Substitutions in a nanobody designed against a tail assembly chaperone

The target was a tail assembly chaperone from Bifidobacteriaceae, possibly a single domain of the protein. The site was a largely hydrophobic, helical surface bordered by acidic residues and loops. All structures and binding outcomes described here were computed, and none was measured.

Target sequence: MSTPKQPQDHKPKKGPRTVTVQDVTVTVDPDVFDDLDVLEMLYRIQSADEDGGDDSDALAIVPFLMRILGPSYKPAKDALRDPDTGRIPLEKVGAFLGDLMGKLAPNS

Starting nanobody sequence: QVQLQESGGGLVQAGGSLRLSCVASGREFMEFYPVWFRQAPGKERKFVAAIFLIFKTYAESVKGRFTISRDNAKNTVHLQMNSLKPEDTAVYYCHSYDLVDRVDYWGKGTQVTVSS

This is the structural model for those sequences.
Amino acid sequence: MSTPKQPQDHKPKKGPRTVTVQDVTVTVDPDVFDDLDVLEMLYRIQSADEDGGDDSDALAIVPFLMRILGPSYKPAKDALRDPDTGRIPLEKVGAFLGDLMGKLAPNS
Amino acid sequence: QVQLQESGGGLVQAGGSLRLSCVASGREFMEFYPVWFRQAPGKERKFVAAIFLIFKTYAESVKGRFTISRDNAKNTVHLQMNSLKPEDTAVYYCHSYDLVDRVDYWGKGTQVTVSS
Repeated sequence: MSTPKQPQDHKPKKGPRTVTVQDVTVTVDPDVFDDLDVLEMLYRIQSADEDGGDDSDALAIVPFLMRILGPSYKPAKDALRDPDTGRIPLEKVGAFLGDLMGKLAPNS
Repeated sequence: QVQLQESGGGLVQAGGSLRLSCVASGREFMEFYPVWFRQAPGKERKFVAAIFLIFKTYAESVKGRFTISRDNAKNTVHLQMNSLKPEDTAVYYCHSYDLVDRVDYWGKGTQVTVSS
């Protein structure tokens, strides 16, 4: 598991960033978060755990991953696939995302 | 502008528990990537726990003892700290990263002291 970097005062670099997460190399364009559709997906996923939340809103994680990973989506899925069962466990997806966010945030 | 305020720190004996809170004032601002850090005297600030969407990540040294959670209705993030050890002594900071503007926000910190 990666550890976020220490905080810095400088602005993050613009443009796509390539990082390695759990031996998977992915490229993420931070500008994808400047997108109402992406923000709506984030809102729905995060709100799924609230009182009165709709558990089906957590399914927005799928289009969210497709959008933020772009061409890296398929390689990332293949890397997370359990070789014994052929499935991609959501727990592994969550760990992957946590590590990815730690590498993308400038405070890490 | 978002402002973060930590609370819940204090002095506790080893083996005890504390619950930290971080309230974001920016009303209706939804926080997507809150993180807790801590800094012991003379040491670098270190990662403790983060939550992204519904996924939680912890530093190895706190796994099984600390739990991060959020209450979106109150714009509050919590850190439940159980089985505290003297090495957990530090100033604890909450942090939030605005994914759109790519700006980070820091609280002023809350002191946690764990006595033997």

Numbering is sequential along each chain, not by an antibody scheme, and substitutions always refer to the binder. Each step modified the reference, the best design up to that point, and was compared with it.

Step 1 was V100A+D104E, in CDR3. Binder Val100 had rested on target Asp34 and Leu39, while Asp104 grazed target Asn107. The variant came out far behind in the prediction. It had no reliable pose, so contacts could not explain the loss.

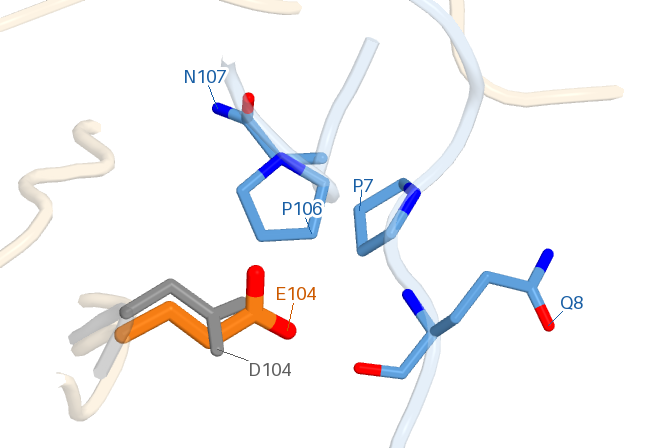
D104E near target Pro106 and Asn107, overlaid on the earlier pose, with the old side chain gray, the new one orange and target residues blue. Each close-up shows one of several predicted models, with close polar atoms joined by dashes; only those that persist from model to model count as bonds in the text.

Step 2, M30R+Y33R+V100A, combined the same Val100 change with two in CDR1. Binder Met30 had touched target Tyr43, and Tyr33 had lain against target Met101 and Ala105, hydrogen bonding to the Gly102 backbone. The prediction put this design far behind, again without a dependable pose. V100A was common to both steps but had not been isolated.

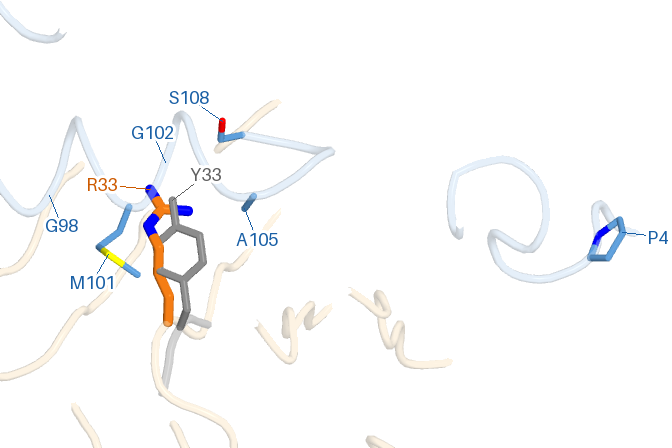
Y33R beside target Gly98, Met101, Gly102 and Ala105.

Step 3, Y33R+L99Y, replaced the same tyrosine along with CDR3 Leu99, which had contacted target Phe33 and Met101. It came out ahead in the prediction and became the reference. In a shifted pose, Arg33 hydrogen bonded to the target Gly98 backbone. Tyr99 kept the leucine's partners, reached target Leu104 and hydrogen bonded to the Met101 backbone. A larger ring with a hydroxyl plausibly suited this hydrophobic patch with its accessible backbone, although either substitution could have contributed.

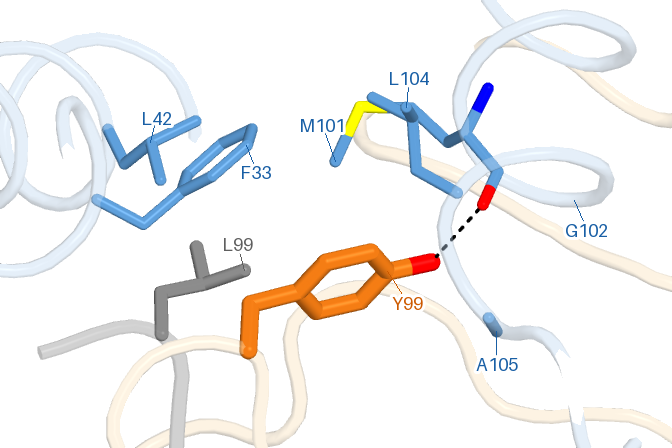
L99Y among target Phe33, Met101, Leu104 and Ala105.

Step 4 introduced Y97L+Y99D+R102Y. Besides the new Tyr99, it replaced binder Tyr97, which had covered target Ala105 and Pro106, and Arg102, which had touched target Pro30 and formed a salt bridge with Asp31. The design fell far behind in the prediction and could not be placed confidently. Losing both rings and the salt bridge while putting a carboxylate on a hydrophobic patch was probably too costly.

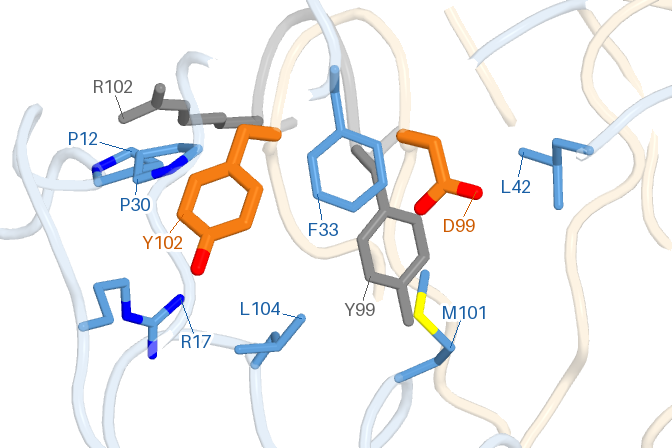
R102Y and Y99D with target Pro12, Pro30, Phe33 and Met101.

In step 5, F32D+R33E+R102D made three positions acidic. Binder Phe32 had leaned on target Leu39 and Leu42, Arg33 on target Gly98, Met101 and Gly102, and Arg102 on target Pro30 and Asp31. The predicted result was far behind the reference, with no trustworthy pose. Repulsion from the already acidic target was a likely contributor.

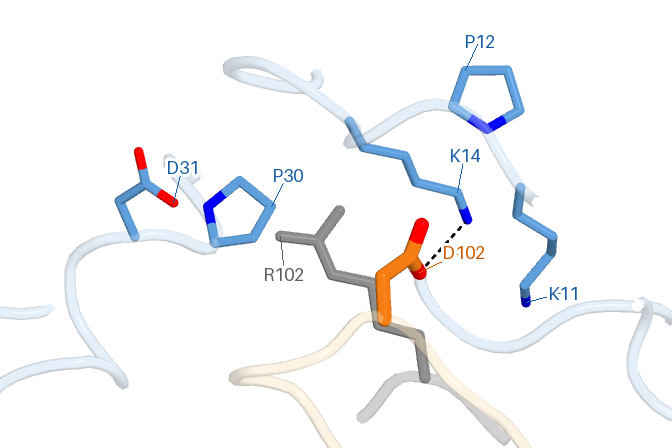
R102D near target Pro12, Pro30 and Asp31.

Step 6 was M30R+E31L+K56P. Binder Met30 had contacted target Tyr43 and Gln46, Glu31 had brushed Gln46, and Lys56 in CDR2 had no stable partner. This combination moved ahead in the prediction and was carried forward. Leu31 still only brushed Gln46, and neither Arg30 nor Pro56 held a lasting contact. Elsewhere, binder Leu53, Asn72 and Arg102 picked up target Leu42, Glu50 and Pro12, respectively. The benefit may have been indirect, through loop shape or overall charge.

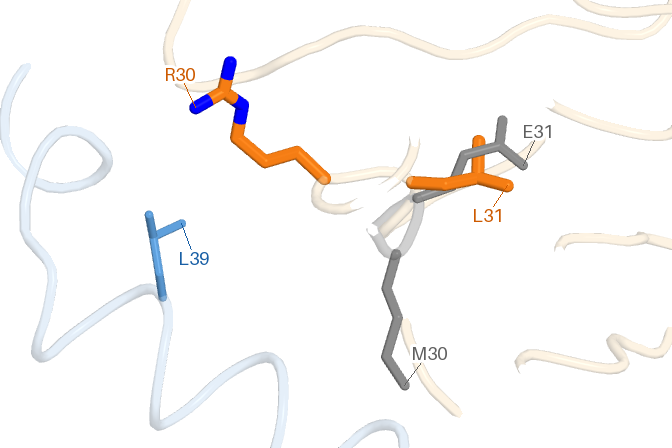
M30R and E31L near target Leu39, with the old binder overlaid on the new pose.

Step 7, P56K+V100T, restored lysine at noncontacting position 56 and replaced binder Val100, which had lain on target Asp34 and Leu39. It finished far behind in the prediction. Thr100 exchanged that packing for a hydrogen bond to the target Phe33 backbone, and binder Arg102 lost target Pro12. Either the more polar side chain or removal of the stiffening proline could have been responsible.

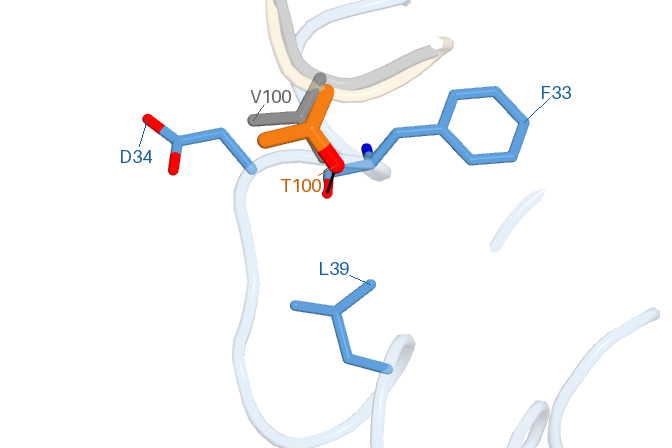
V100T beside target Phe33, Asp34 and Leu39.

Step 8 tested F55V+D104N. Phe55 in CDR2 had sat against target Ile61 and Gly94, and binder Asp104 had skimmed target Pro106. The pair came out behind in the prediction. Val55 retained only Gly94, while Asn104 remained marginal, suggesting that valine was too short to bridge the target helices.

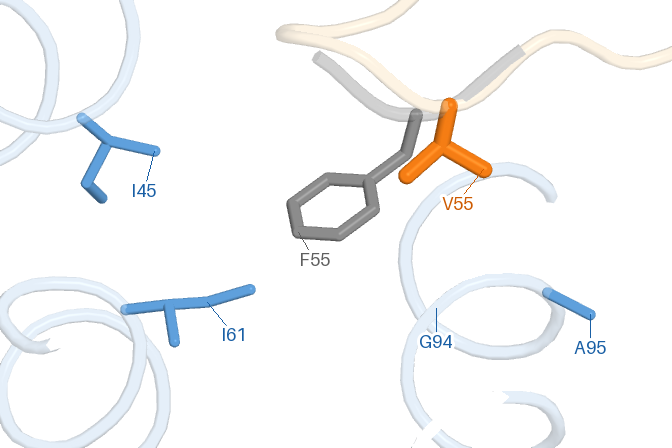
F55V among target Ile45, Ile61 and Gly94.

Step 9 was L31K+L53I. Binder Leu31 had scarcely met target Gln46, whereas Leu53 had packed against target Leu42, Ile45 and Gln46. The prediction left the variant far behind and gave no convincing pose. A charge beside hydrophobic residues or an altered side-chain shape may have interfered, but the two effects could not be separated.

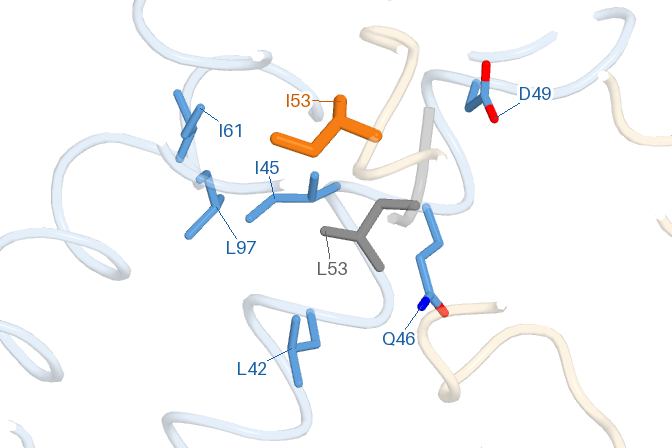
L53I near target Leu42, Ile45 and Gln46.

Step 10, P34M+D104E, changed binder Pro34, which had no steady partner, and Asp104, which had lightly touched target Pro106. The design came out ahead in the prediction and replaced the reference. The longer Glu104 settled on Pro106, while Met34 made no lasting contact. CDR1 also changed partners: Arg30 gained target Tyr43 and a salt bridge to Glu50, and Leu31 gained target Leu42, as Phe32 released target Leu39 and Leu42. Removing the proline may have let the loop reseat, though its effect was not isolated.

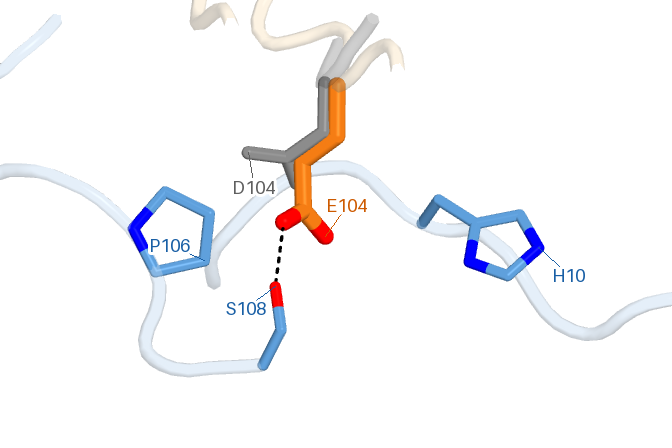
D104E with target His10, Pro106 and Ser108.

Step 11 combined L31K+F55R+V100I. Binder Leu31 had covered target Leu42 and Tyr43, Phe55 had spanned target Ile45, Ile61, Gly94 and Leu97, and Val100 had met target Phe33. The outcome was far behind in the prediction. Ile100 added target Asp34, but Lys31 disengaged and Arg30 lost its partners. Arg55 formed a salt bridge with target Glu91 and a hydrogen bond to the Gly94 backbone while leaving Ile45, Ile61 and Leu97. The new polar bonds apparently did not repay the lost hydrophobic packing.

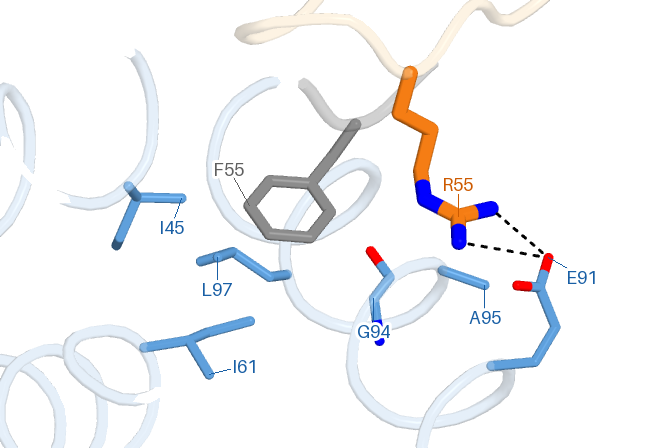
F55R with target Ile45, Ile61, Glu91, Gly94 and Leu97.

In step 12, L31F+Y97A replaced the leucine on target Leu42 and Tyr43 and the tyrosine on target Ala105 and Pro106. The variant trailed far behind in the prediction. Phe31 kept the leucine's partners, whereas Ala97 barely reached Pro106, making loss of the tyrosine ring the likelier cause.

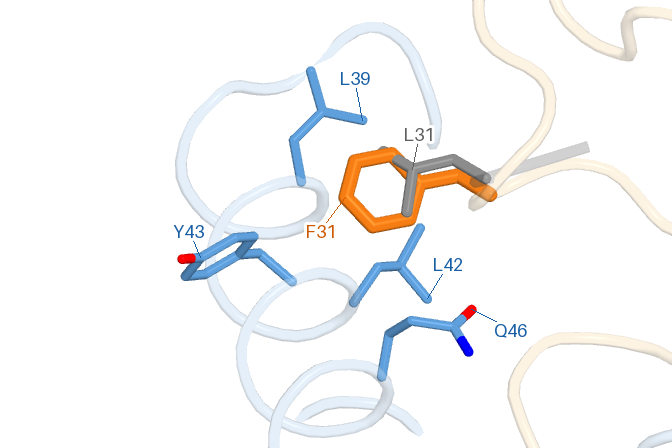
L31F beside target Leu42 and Tyr43.

Step 13 was F29V+V100A. Binder Phe29 had no consistent contact, and Val100 had rested on target Phe33. The prediction placed the design about level with the reference, which was retained. Val29 stayed off the target, and Ala100 grazed target Phe33 and Asp34. Packing by Val100 thus seemed dispensable in this background, and V100A alone was an uncertain explanation for steps 1 and 2.

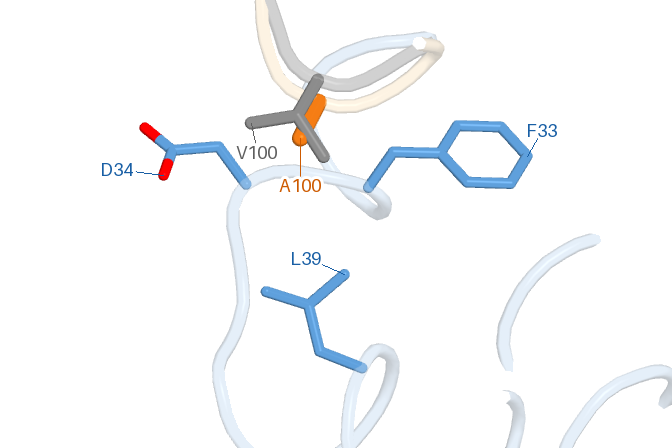
V100A near target Phe33, Asp34 and Leu39.

Step 14, L31I+R33Q, altered binder Leu31, on target Leu42 and Tyr43, and Arg33, on target Gly102. It ended behind in the prediction. Ile31 only brushed target Gln46, and Gln33 sat loosely by target Met101, Gly102 and Ala105. Looser packing or the loss of a positive charge could have accounted for this.

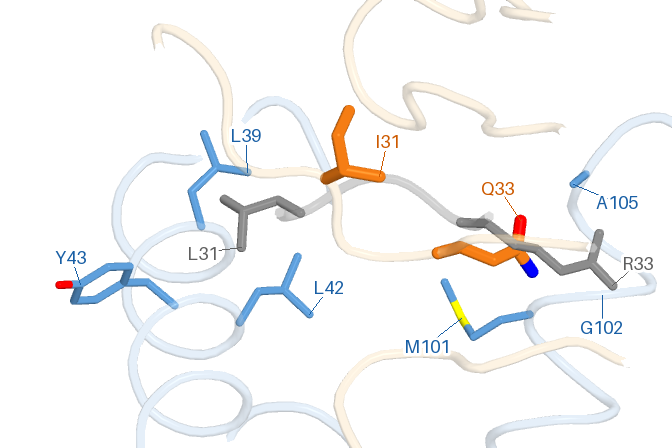
R33Q and L31I with target Leu42, Tyr43, Met101 and Gly102.

Step 15 introduced R102Y+E104Y. Binder Arg102 had contacted target Pro12 and Pro30 and paired with Asp31, while Glu104 had rested on target Pro106. These tyrosines left the design far behind in the prediction. Tyr104 hydrogen bonded to the Pro106 backbone and touched target Ser108, but Tyr102 kept only Pro12. The broken salt bridge was a probable cause, consistent with steps 4 and 5.

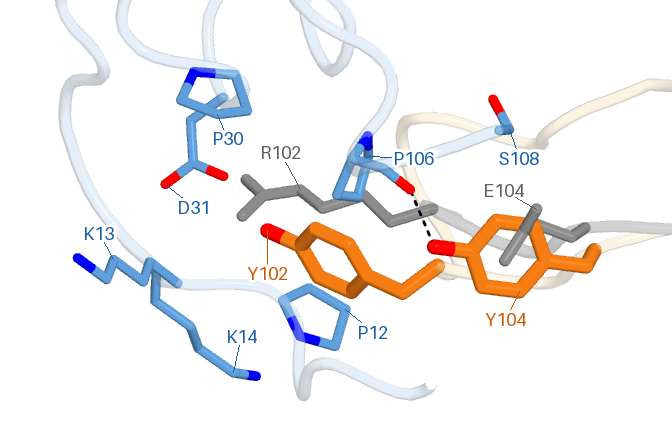
R102Y and E104Y with target Pro12, Pro30, Asp31, Pro106 and Ser108.

Step 16 was F55V+Y99M. Binder Phe55 had reached target Ile45, Ile61, Gly94 and Leu97. Tyr99 had covered target Phe33, Met101, Leu104 and Ala105 and bonded to the Met101 backbone. In the prediction, the pair fell far behind. Val55 held only Gly94 and Met99 only Phe33, suggesting that hydrophobicity without the breadth of a ring was insufficient.

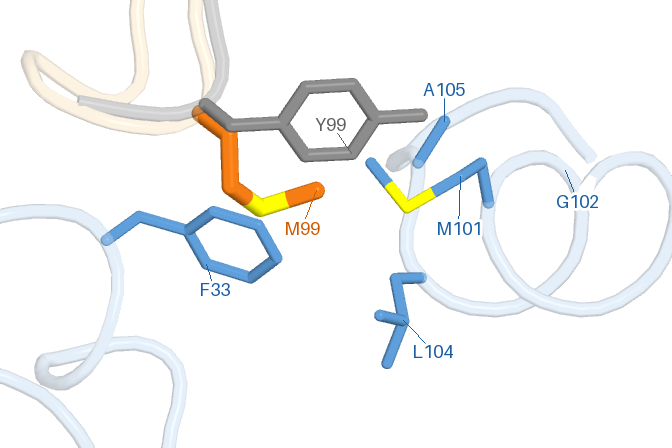
Y99M among target Phe33, Met101, Leu104 and Ala105.

Step 17, F52D+Y99R, replaced the same tyrosine and CDR2 Phe52, which had nestled against target Leu42, Phe64 and Met101. This variant came out far behind in the prediction. Asp52 retained only Met101 and Arg99 only Phe33. Charged groups probably suited the hydrophobic center of the site poorly.

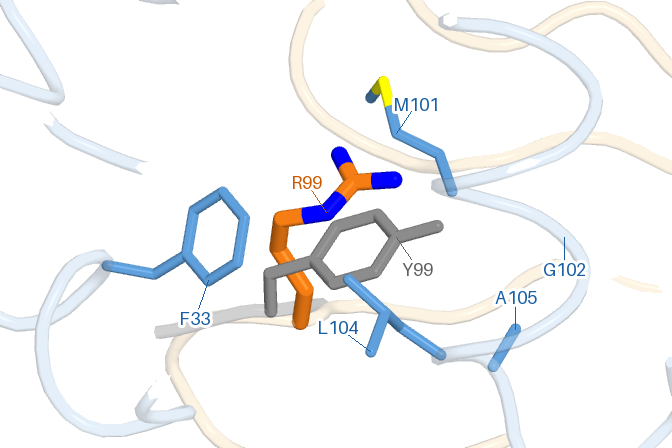
Y99R near target Phe33, Met101 and Leu104.

Step 18 tested L31I+L53T, changing the leucine on target Leu42 and Tyr43 and the one on target Leu42 and Ile45. It roughly tied in the prediction and was not adopted. The Ile31 backbone hydrogen bonded to target Gln46, and Thr53 touched target Ile45 and Gln46. Binder Arg30 lost its salt bridge, but Phe32 regained target Leu39 and Leu42, perhaps compensating. This tolerance pointed tentatively to L31K in step 9 and R33Q in step 14.

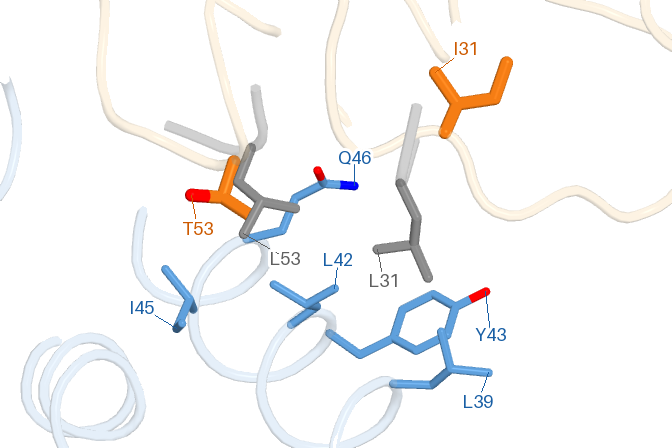
L53T and L31I with target Leu42, Tyr43, Ile45 and Gln46.

The best design overall came from step 10 and carried M30R+E31L+Y33R+P34M+K56P+L99Y+D104E. It was far ahead of the start in the prediction, with a confidently modelled interface.

Final nanobody sequence: QVQLQESGGGLVQAGGSLRLSCVASGREFRLFRMVWFRQAPGKERKFVAAIFLIFPTYAESVKGRFTISRDNAKNTVHLQMNSLKPEDTAVYYCHSYDYVDRVEYWGKGTQVTVSS

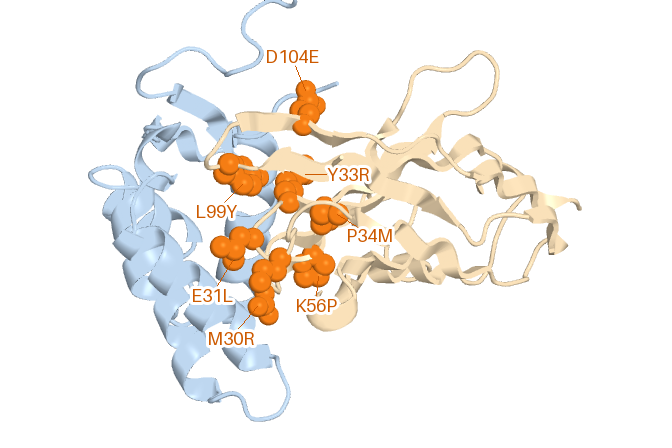
The final complex, with the target pale blue, the binder pale orange and side chains differing from the start as orange spheres.

The predictions favored a binder that covered the target's hydrophobic surface with aromatic rings: Phe52 on target Leu42, Phe64 and Met101; Phe55 between target Ile45, Ile61 and Leu97; Tyr97 on target Ala105 and Pro106; and Tyr99 on target Phe33, Met101 and Leu104, with a backbone hydrogen bond. At the rim, they favored Arg102 opposite target Asp31, along with Arg30, Arg33 and an uncharged residue at binder position 31. Binder positions 29, 53 and 100 tolerated some smaller side chains, depending on context. Because every substitution was made in combination, these assignments remained inferences. The predictions disfavored shrinking the key rings, placing charges on the hydrophobic center, and removing the positive charge facing target Asp31.